The target is an exonuclease domain-containing protein from an unclassified Halomonas, possibly just one domain of it: MKGIRPRQRITQTDWAGYLARRADHAQDDMLARFFQARLPAPDTPIADVPMVALDMETTGLDERRHAIVSIGLVHFTLARIPLATRRYWVVKPPRPLEESSVAYHHITHSEVDHAPDLDLILETLLDELAGRLVVVHFRNIERPFLDAAVKARRGEGVLFPMIDTMSLE

The starting design is a 76-residue minibinder: MEDVDLDDDRRLAMEWSLKTNPGVTKEELIAVFYVAFLAIRSISLKDPEDKKRFYEELLERLRSLKRSGVKFEIVR

A model of the two together, with the target as the first chain:
Amino acid sequence: MKGIRPRQRITQTDWAGYLARRADHAQDDMLARFFQARLPAPDTPIADVPMVALDMETTGLDERRHAIVSIGLVHFTLARIPLATRRYWVVKPPRPLEESSVAYHHITHSEVDHAPDLDLILETLLDELAGRLVVVHFRNIERPFLDAAVKARRGEGVLFPMIDTMSLE
Amino acid sequence: MEDVDLDDDRRLAMEWSLKTNPGVTKEELIAVFYVAFLAIRSISLKDPEDKKRFYEELLERLRSLKRSGVKFEIVR
């Protein structure tokens, strides 16, 4: 059963409204906490903005057919990267890996078979993202895959602004 | 069939980086982002030669940032 309808178009003003609505209406405590965390105001000097770089490996490019197999992140600002904040997880996809997938990601079938389901690390993952400006390389991977994976496990998804370095170049 | 306006995300990223910190160039911002991604990628590398190459690339990017006047550091 689909509990969340497609979202309206999201603009800069709509992100604030969207996040506020999700903070008010999320059914899952993890999601409510994530949406209640305040992002920096749009006029905050970027030197003062806490950021998190987020990188995923997937079994393909289509979030409807493919799955996340690893997630990495690190907190940073324009002035520093505290390496102790690095996190990295291999996660067990709902379908077995294809052999070519393993070769490309350098993640073995054994590592995947012994990895936790994504649901077990979601709370930590979202807590590490909350209140920070998320930076990704190619938003068309992280955004749809995370949204689909959370929706499948919690009944509602997660969308939020992302800086996309591919788009900046 | 989700109706998310992804062009607004691009505009938001540009507004945050350009409007809120006019003293930082786009190139400097991208360079800091790539250092952060290199830091992530170093966790998952298993081959010692790959780790060494990524570490050397990380150091070179840090030196380039320092030469351009950007004060940026990696904290262990």
């Amino acid at each position: 059963m689909k509990g969340i309808r497609p979202r309206q178009r999201i603009t800069q003003t709509d992100w604030a409204g969207y996040l506020a609505r999700r903070a008010d209406h999320a059914q899952d405590d993890m999601l409510a906490r994530f949406f209640q965390a305040r992002l920096p105001a749009p006029d905050t000097p970027i030197a003062d903005v806490p950021m998190v770089a987020l990188d995923m490996e997937t079994t393909g490019l289509d979030e409807r057919r493919h799955a996340i197999v690893s997630i990495g992140l690190v907190h940073f600002t324009l002035a520093r990267i505290p390496l102790a904040t690095r996190r990295y997880w291999v996660v067990k996809p709902p379908r077995p890996l294809e052999e070519s997938s393993v070769a490309y990601h350098h993640i073995t079938h054994s590592e995947v078979d012994h990895a936790p389901d994504l649901d077990l690390i979601l709370e930590t993952l979202l807590d590490e993202l909350a209140g920070r400006l998320v930076v990704v390389h190619f938003r068309n991977i992280e955004r749809p895959f995370l949204d689909a994976a959370v929706k499948a496990r919690r009944g509602e998804g997660v969308l939020f602004p992302m800086i996309d370095t591919m788009s900046l170049e | 069939m989700e109706d998310v306006d992804l062009d607004d995300d691009r505009r938001l990223a540009m507004e945050w980086s350009l409007k809120t910190n006019p003293g930082v160039t786009k190139e400097e911002l991208i360079a800091v982002f790539y250092v952060a991604f290199l830091a992530i990628r170093s966790i998952s590398l298993k081959d010692p030669e790959d780790k060494k190459r990524f570490y050397e690339e990380l150091l070179e990017r840090l030196r380039s940032l320092k030469r351009s006047g950007v004060k940026f550091e990696i904290v262990r």

The binder's second helix lies across a largely hydrophobic sheet that includes target A53, V74, F76 and V135. Its first helix reaches target W15, I46 and R139, and a short strand pairs with target A79 to L83. All structures and binding outcomes here are computed predictions, not measurements. Each mutant alters the binder and is compared with the incumbent, the best design so far.

## Mutant 1

M1→L changes a terminal residue with no stable target contact. Does predicted binding go down?

Result: No, it holds steady, and the starting design stays. Leucine finds no partner either, which probably explains the tie.

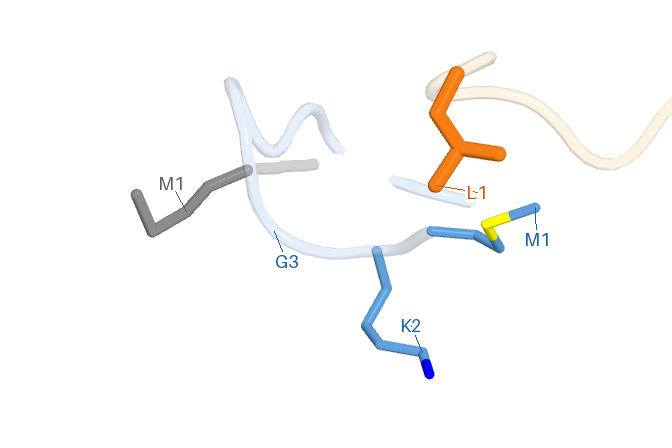
M1→L near target M1, K2 and G3, old binder overlaid on the new pose, with the old side chain gray, the new orange and target residues blue. The close-ups each come from a single predicted structure, whose polar contacts are dashed; some don't hold up in repeat predictions, and the text doesn't count them.

## Mutant 2

Consider D3→S/D9→E/F72→L. D3 is free, D9 meets target W15, R139 and R143, and F72 covers target L78 to I81. Is modelled binding weaker afterward?

Result: No, it is stronger, and this mutant becomes the incumbent. S3 grazes target T11, E9 keeps W15 and the R143 salt bridge, and L72 retains A79 to I81. These contacts do not explain the gain.

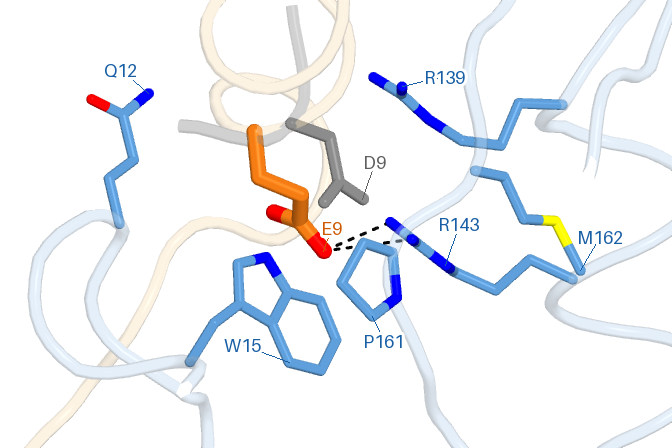
D9→E among target W15, R139 and R143.

## Mutant 3

R10 touches target S167, I30 touches L168 and E169, and E73 pairs with the backbone of A79 and I81. Is R10→Y/I30→V/E73→P predicted to be harmful or helpful?

Result: Harmful, apparently. The binder repositions, and Y10 and V30 lose contact. Proline lacks an amide hydrogen, which probably disrupts strand pairing: binder I74 takes over the backbone bonds, and binder L72 loses its packing.

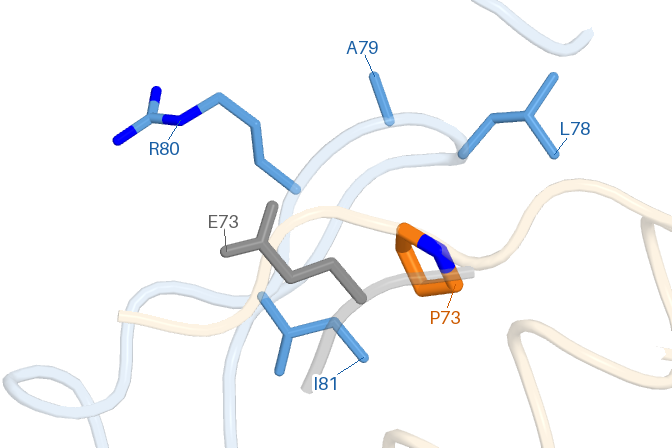
E73→P beside target L78 to I81, old binder overlaid on the new pose.

## Mutant 4

D8 hydrogen-bonds to target Q12, A13 touches I163, and F33 nestles among M51, F76, V135, I163 and T165. Does D8→L/A13→F/F33→L hurt or help computed binding?

Result: Neither, so the incumbent stays. L8 loses contact and L33 keeps only target F76 and V135, while F13 reaches I46, L133, I163 and L168. The new ring may compensate for the lost one.

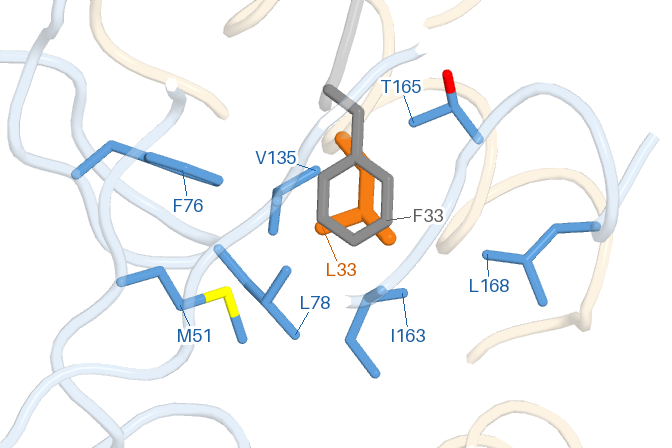
F33→L amid target M51, F76, V135 and I163.

## Mutant 5

R10 rests against target S167, F33 fills its hydrophobic pocket, and L72 covers target A79 to I81. Would you expect R10→E/F33→Y/L72→D to help engagement?

Result: No, predicted binding is far worse, and no reliable placement emerges. Burying a hydroxyl at 33 or replacing hydrophobic packing with charge at 72 could be costly, but neither is separable from the charge reversal at 10.

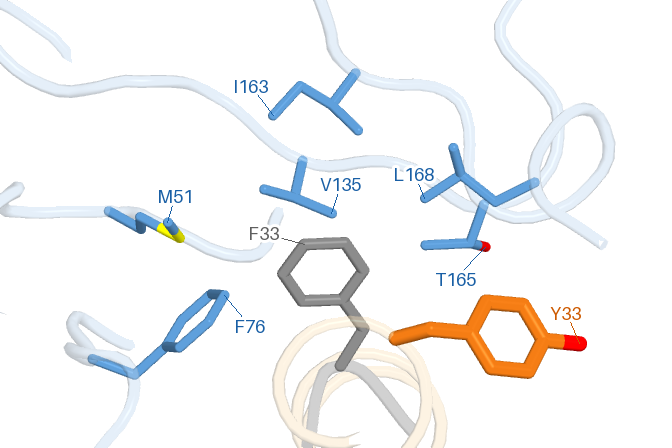
F33→Y with target M51, F76, V135 and T165.

## Mutant 6

N21 touches target I46, I43 lies against R86 and Y88, and L72 against A79 to I81. With N21→Q/I43→L/L72→D, does predicted binding fall?

Result: Yes, it drops. Q21 adds a backbone bond to target A47 and L43 keeps the same partners, but D72 disengages and binder V75 loses its bond to target I81. A loosened strand is the likely cause.

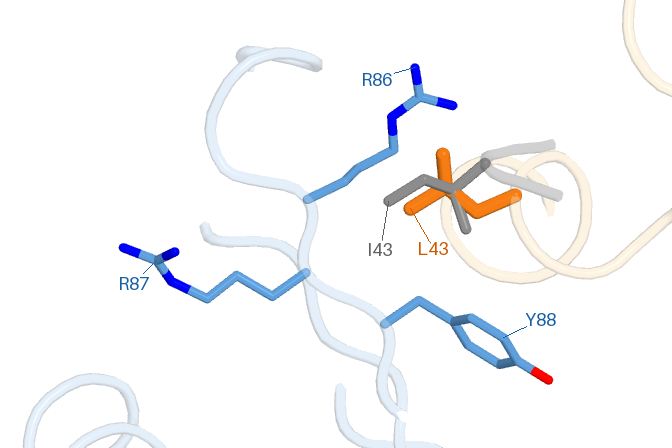
I43→L beside target R86, R87 and Y88.

## Mutant 7

I43→Y enlarges the side chain against target R86 and Y88. Does modelled binding weaken?

Result: No, it strengthens, and Y43 is carried forward. Tyrosine also reaches target R87, while binder L29 and L45 pick up target L78 and H106. A broad ring plausibly suits this surface of arginines and tyrosine.

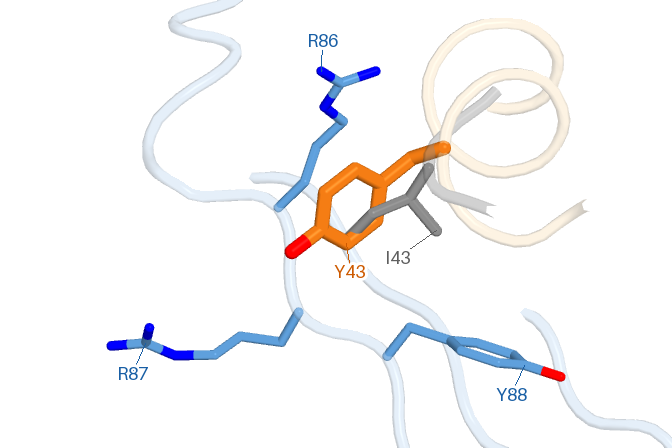
I43→Y beside target R86, R87 and Y88.

## Mutant 8

T20 touches target D43 to P45 and bonds to the backbone of T44 and I46. Is T20→R harmful or helpful in the prediction?

Result: Neither, apparently, and it is not kept. R20 bonds to the backbone of target P42 and T44, seemingly trading one grip on this loop for another.

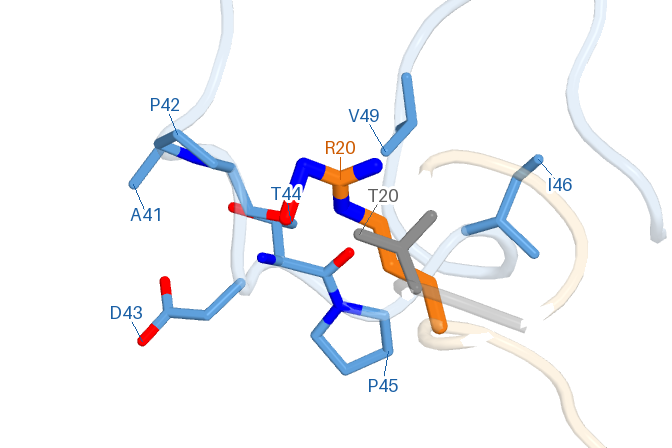
T20→R along target P42 to I46.

## Mutant 9

I30 touches target L168 and E169. F37 meets target A53, D55 and V135 to H137, while I40 meets A53, D55 and G72 to V74. Say whether I30→Y/F37→L/I40→V hurts or helps predicted binding.

Result: It hurts. Y30 loses target E169, and both L37 and V40 lose D55, although L37 gains T165. The smaller side chains probably fill the central surface less well.

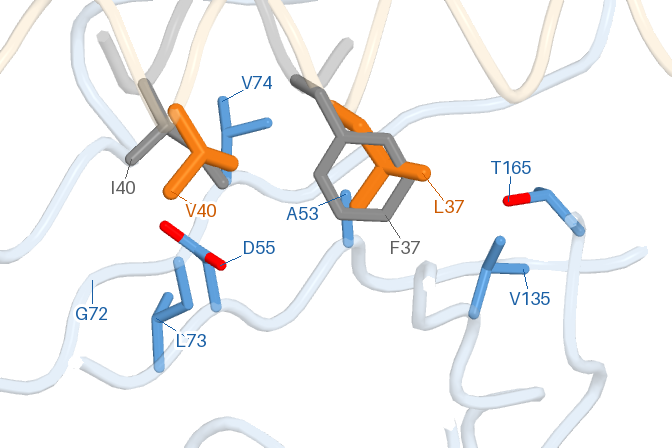
F37→L/I40→V over target A53, D55, V74 and V135.

## Mutant 10

W16 touches target P42 and L133, T20 holds the D43 to I46 loop, and V32 meets F76 and L78. Would you expect W16→D/T20→R/V32→I to help?

Result: Yes, it should help, and all three mutations enter the incumbent. D16 makes no lasting contact, R20 bonds to target D43's backbone, and I32 keeps the same partners. The binder resettles: its L6 gains target W15 and its D7 gains R139, while its E9 gives up contacts. Removing tryptophan may let the first helix sit better, though that mutation is never tested alone.

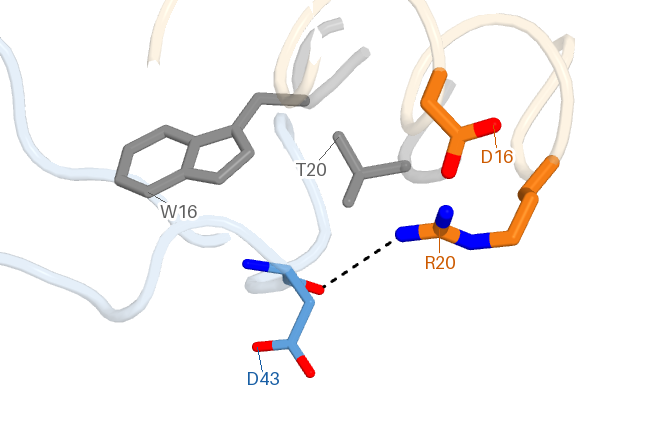
W16→D/T20→R with target D43, old binder overlaid on the new pose.

## Mutant 11

R20 bonds to target D43, I40 covers A53 and G72 to V74, and E73 forms a salt bridge with R80. Does R20→Q/I40→V/E73→D lower computed binding?

Result: Yes, it falls. Q20 detaches, V40 loses target A53, and D73 keeps its backbone pairing without the salt bridge. Each replacement is shorter, so lost reach is a plausible explanation.

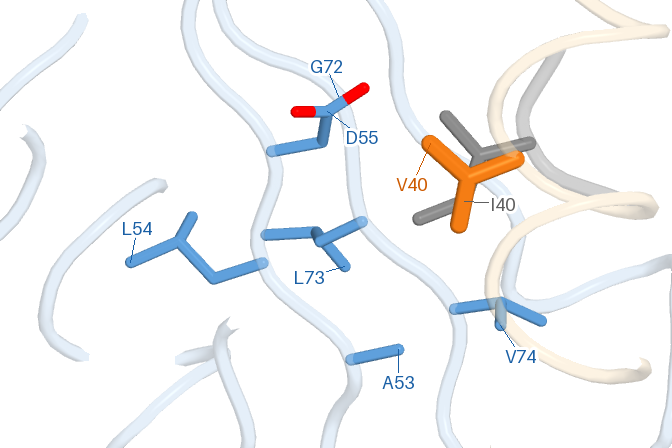
I40→V near target A53 and G72 to V74.

## Mutant 12

R10 now bonds to target P40's backbone and touches P42 and P161, while F33 and F37 flank target V135. After R10→S/F33→L/F37→L, is predicted binding weaker?

Result: Yes, much weaker. S10 switches to target R139, I163, D164 and L168. L33 loses M51 and L168, and L37 trades V135 for T165. Removing both rings probably underfills the core, this time without an added F13.

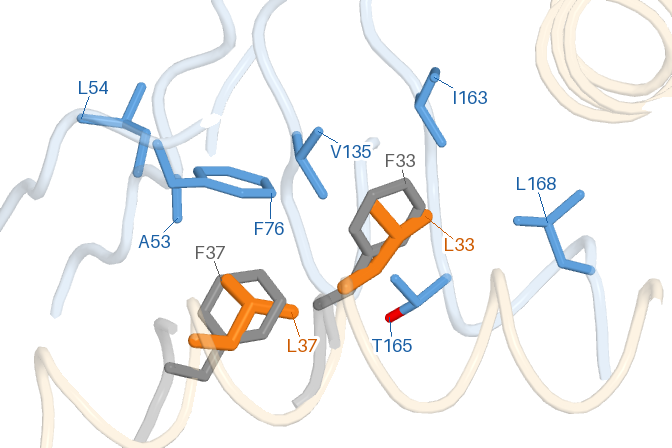
F33→L/F37→L around target A53, F76, V135 and T165.

## Mutant 13

M1 still has no stable partner. On this incumbent, is M1→L predicted to be harmful or helpful?

Result: Neither, apparently, so methionine stays. L1 only brushes target R9, presumably too lightly to matter.

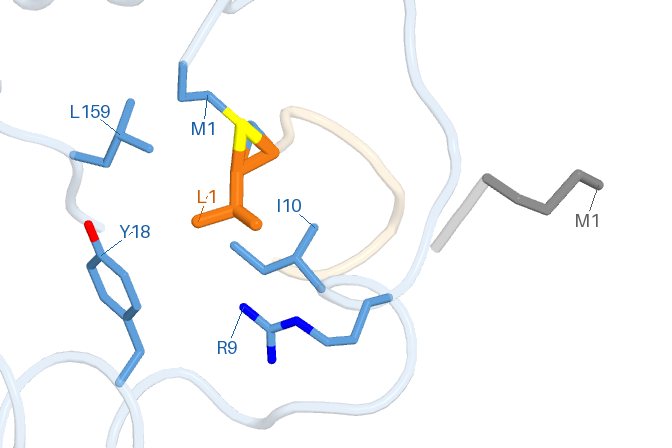
M1→L near target R9 and I10, old binder overlaid on the new pose.

## Mutant 14

N21 grazes target P45, F37 covers A53 and V135 to H137, and S44 touches Y88. Does N21→A/F37→L/S44→K hurt or help modelled binding?

Result: It hurts badly. A21 grazes target I46 and K44 forms salt bridges with D55 and E57, but L37 touches only D55. The new charge pairs apparently cannot replace the lost hydrophobic packing.

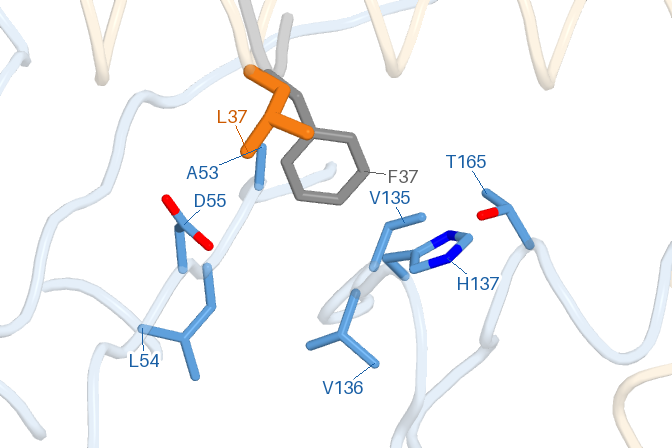
F37→L near target A53, D55 and V135.

## Mutant 15

A36 faces target F76, L72 covers A79 to I81, and R76 skims L83. Would you expect A36→I/L72→F/R76→Q to improve engagement?

Result: No, it should hinder it greatly. I36 adds target V74 and I81, F72 loses R80, and Q76 skims A84. Binder I32 and V35 lose target F76 and I81, suggesting that isoleucine props the helix away. Phenylalanine at 72 is less suspect, since the starting design accommodates it.

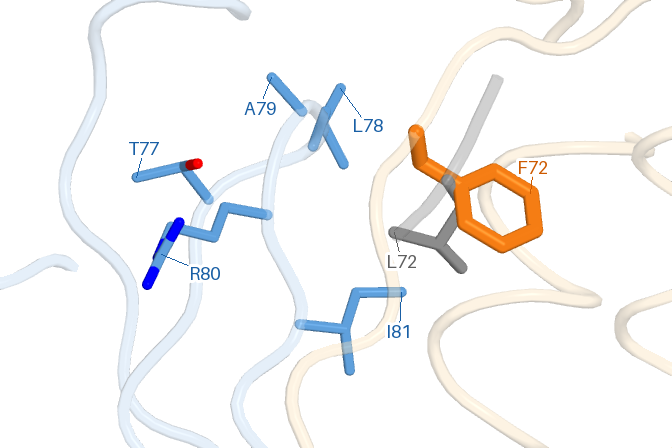
L72→F beside target T77 to I81.

## Mutant 16

L6 holds target W15, E9 brushes D14 and W15, and A39 bonds through its backbone to R86. Does L6→M/E9→D/A39→Q reduce predicted binding?

Result: Yes, it declines. M6 spreads over target T13 to W15 but loses the backbone bond, D9 detaches, and Q39 adds L83. Binder Y43 and L45 lose target R87 and H106, so glutamine may disturb that end of the helix.

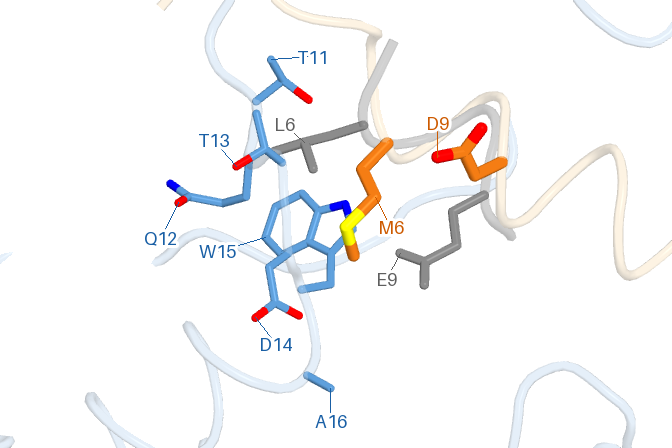
L6→M/E9→D beside target T13, D14 and W15.

## What the target wants

The best design is mutant 10, predicted to bind far better than the start through a confidently modelled interface. It carries D3→S/D9→E/W16→D/T20→R/V32→I/I43→Y/F72→L: MESVDLDDERRLAMEDSLKRNPGVTKEELIAIFYVAFLAIRSYSLKDPEDKKRFYEELLERLRSLKRSGVKLEIVR

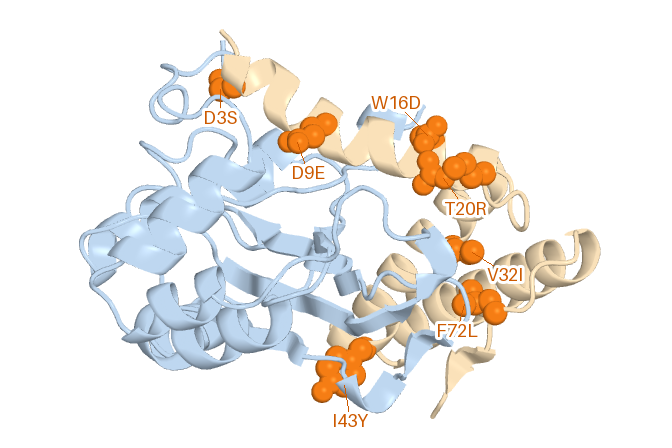
The final complex, target pale blue and binder pale orange, with side chains that differ from the start as orange spheres.

The predictions favor a close-fitting hydrophobic face on the binder's second helix: phenylalanines at 33 and 37 around target V135, isoleucine at 40 over A53 and V74, and a small residue at 36 against F76. An aromatic at 43, beside target R86 to Y88, is the one improvement traced to a single mutation.

They also favor a hydrophobic residue at binder 72, and glutamate at 73 for both strand pairing and reach to target R80. In the first helix, binder L6 holds target W15 and binder D7 pairs with target R139 and R143, while tryptophan at 16 appears dispensable.

The changes to avoid, all inferred from combined mutations, are shrinking binder 37 or 40, enlarging 36, and placing aspartate at 72 or proline at 73. In these predictions, new contacts do little good when they come at the expense of the central packing.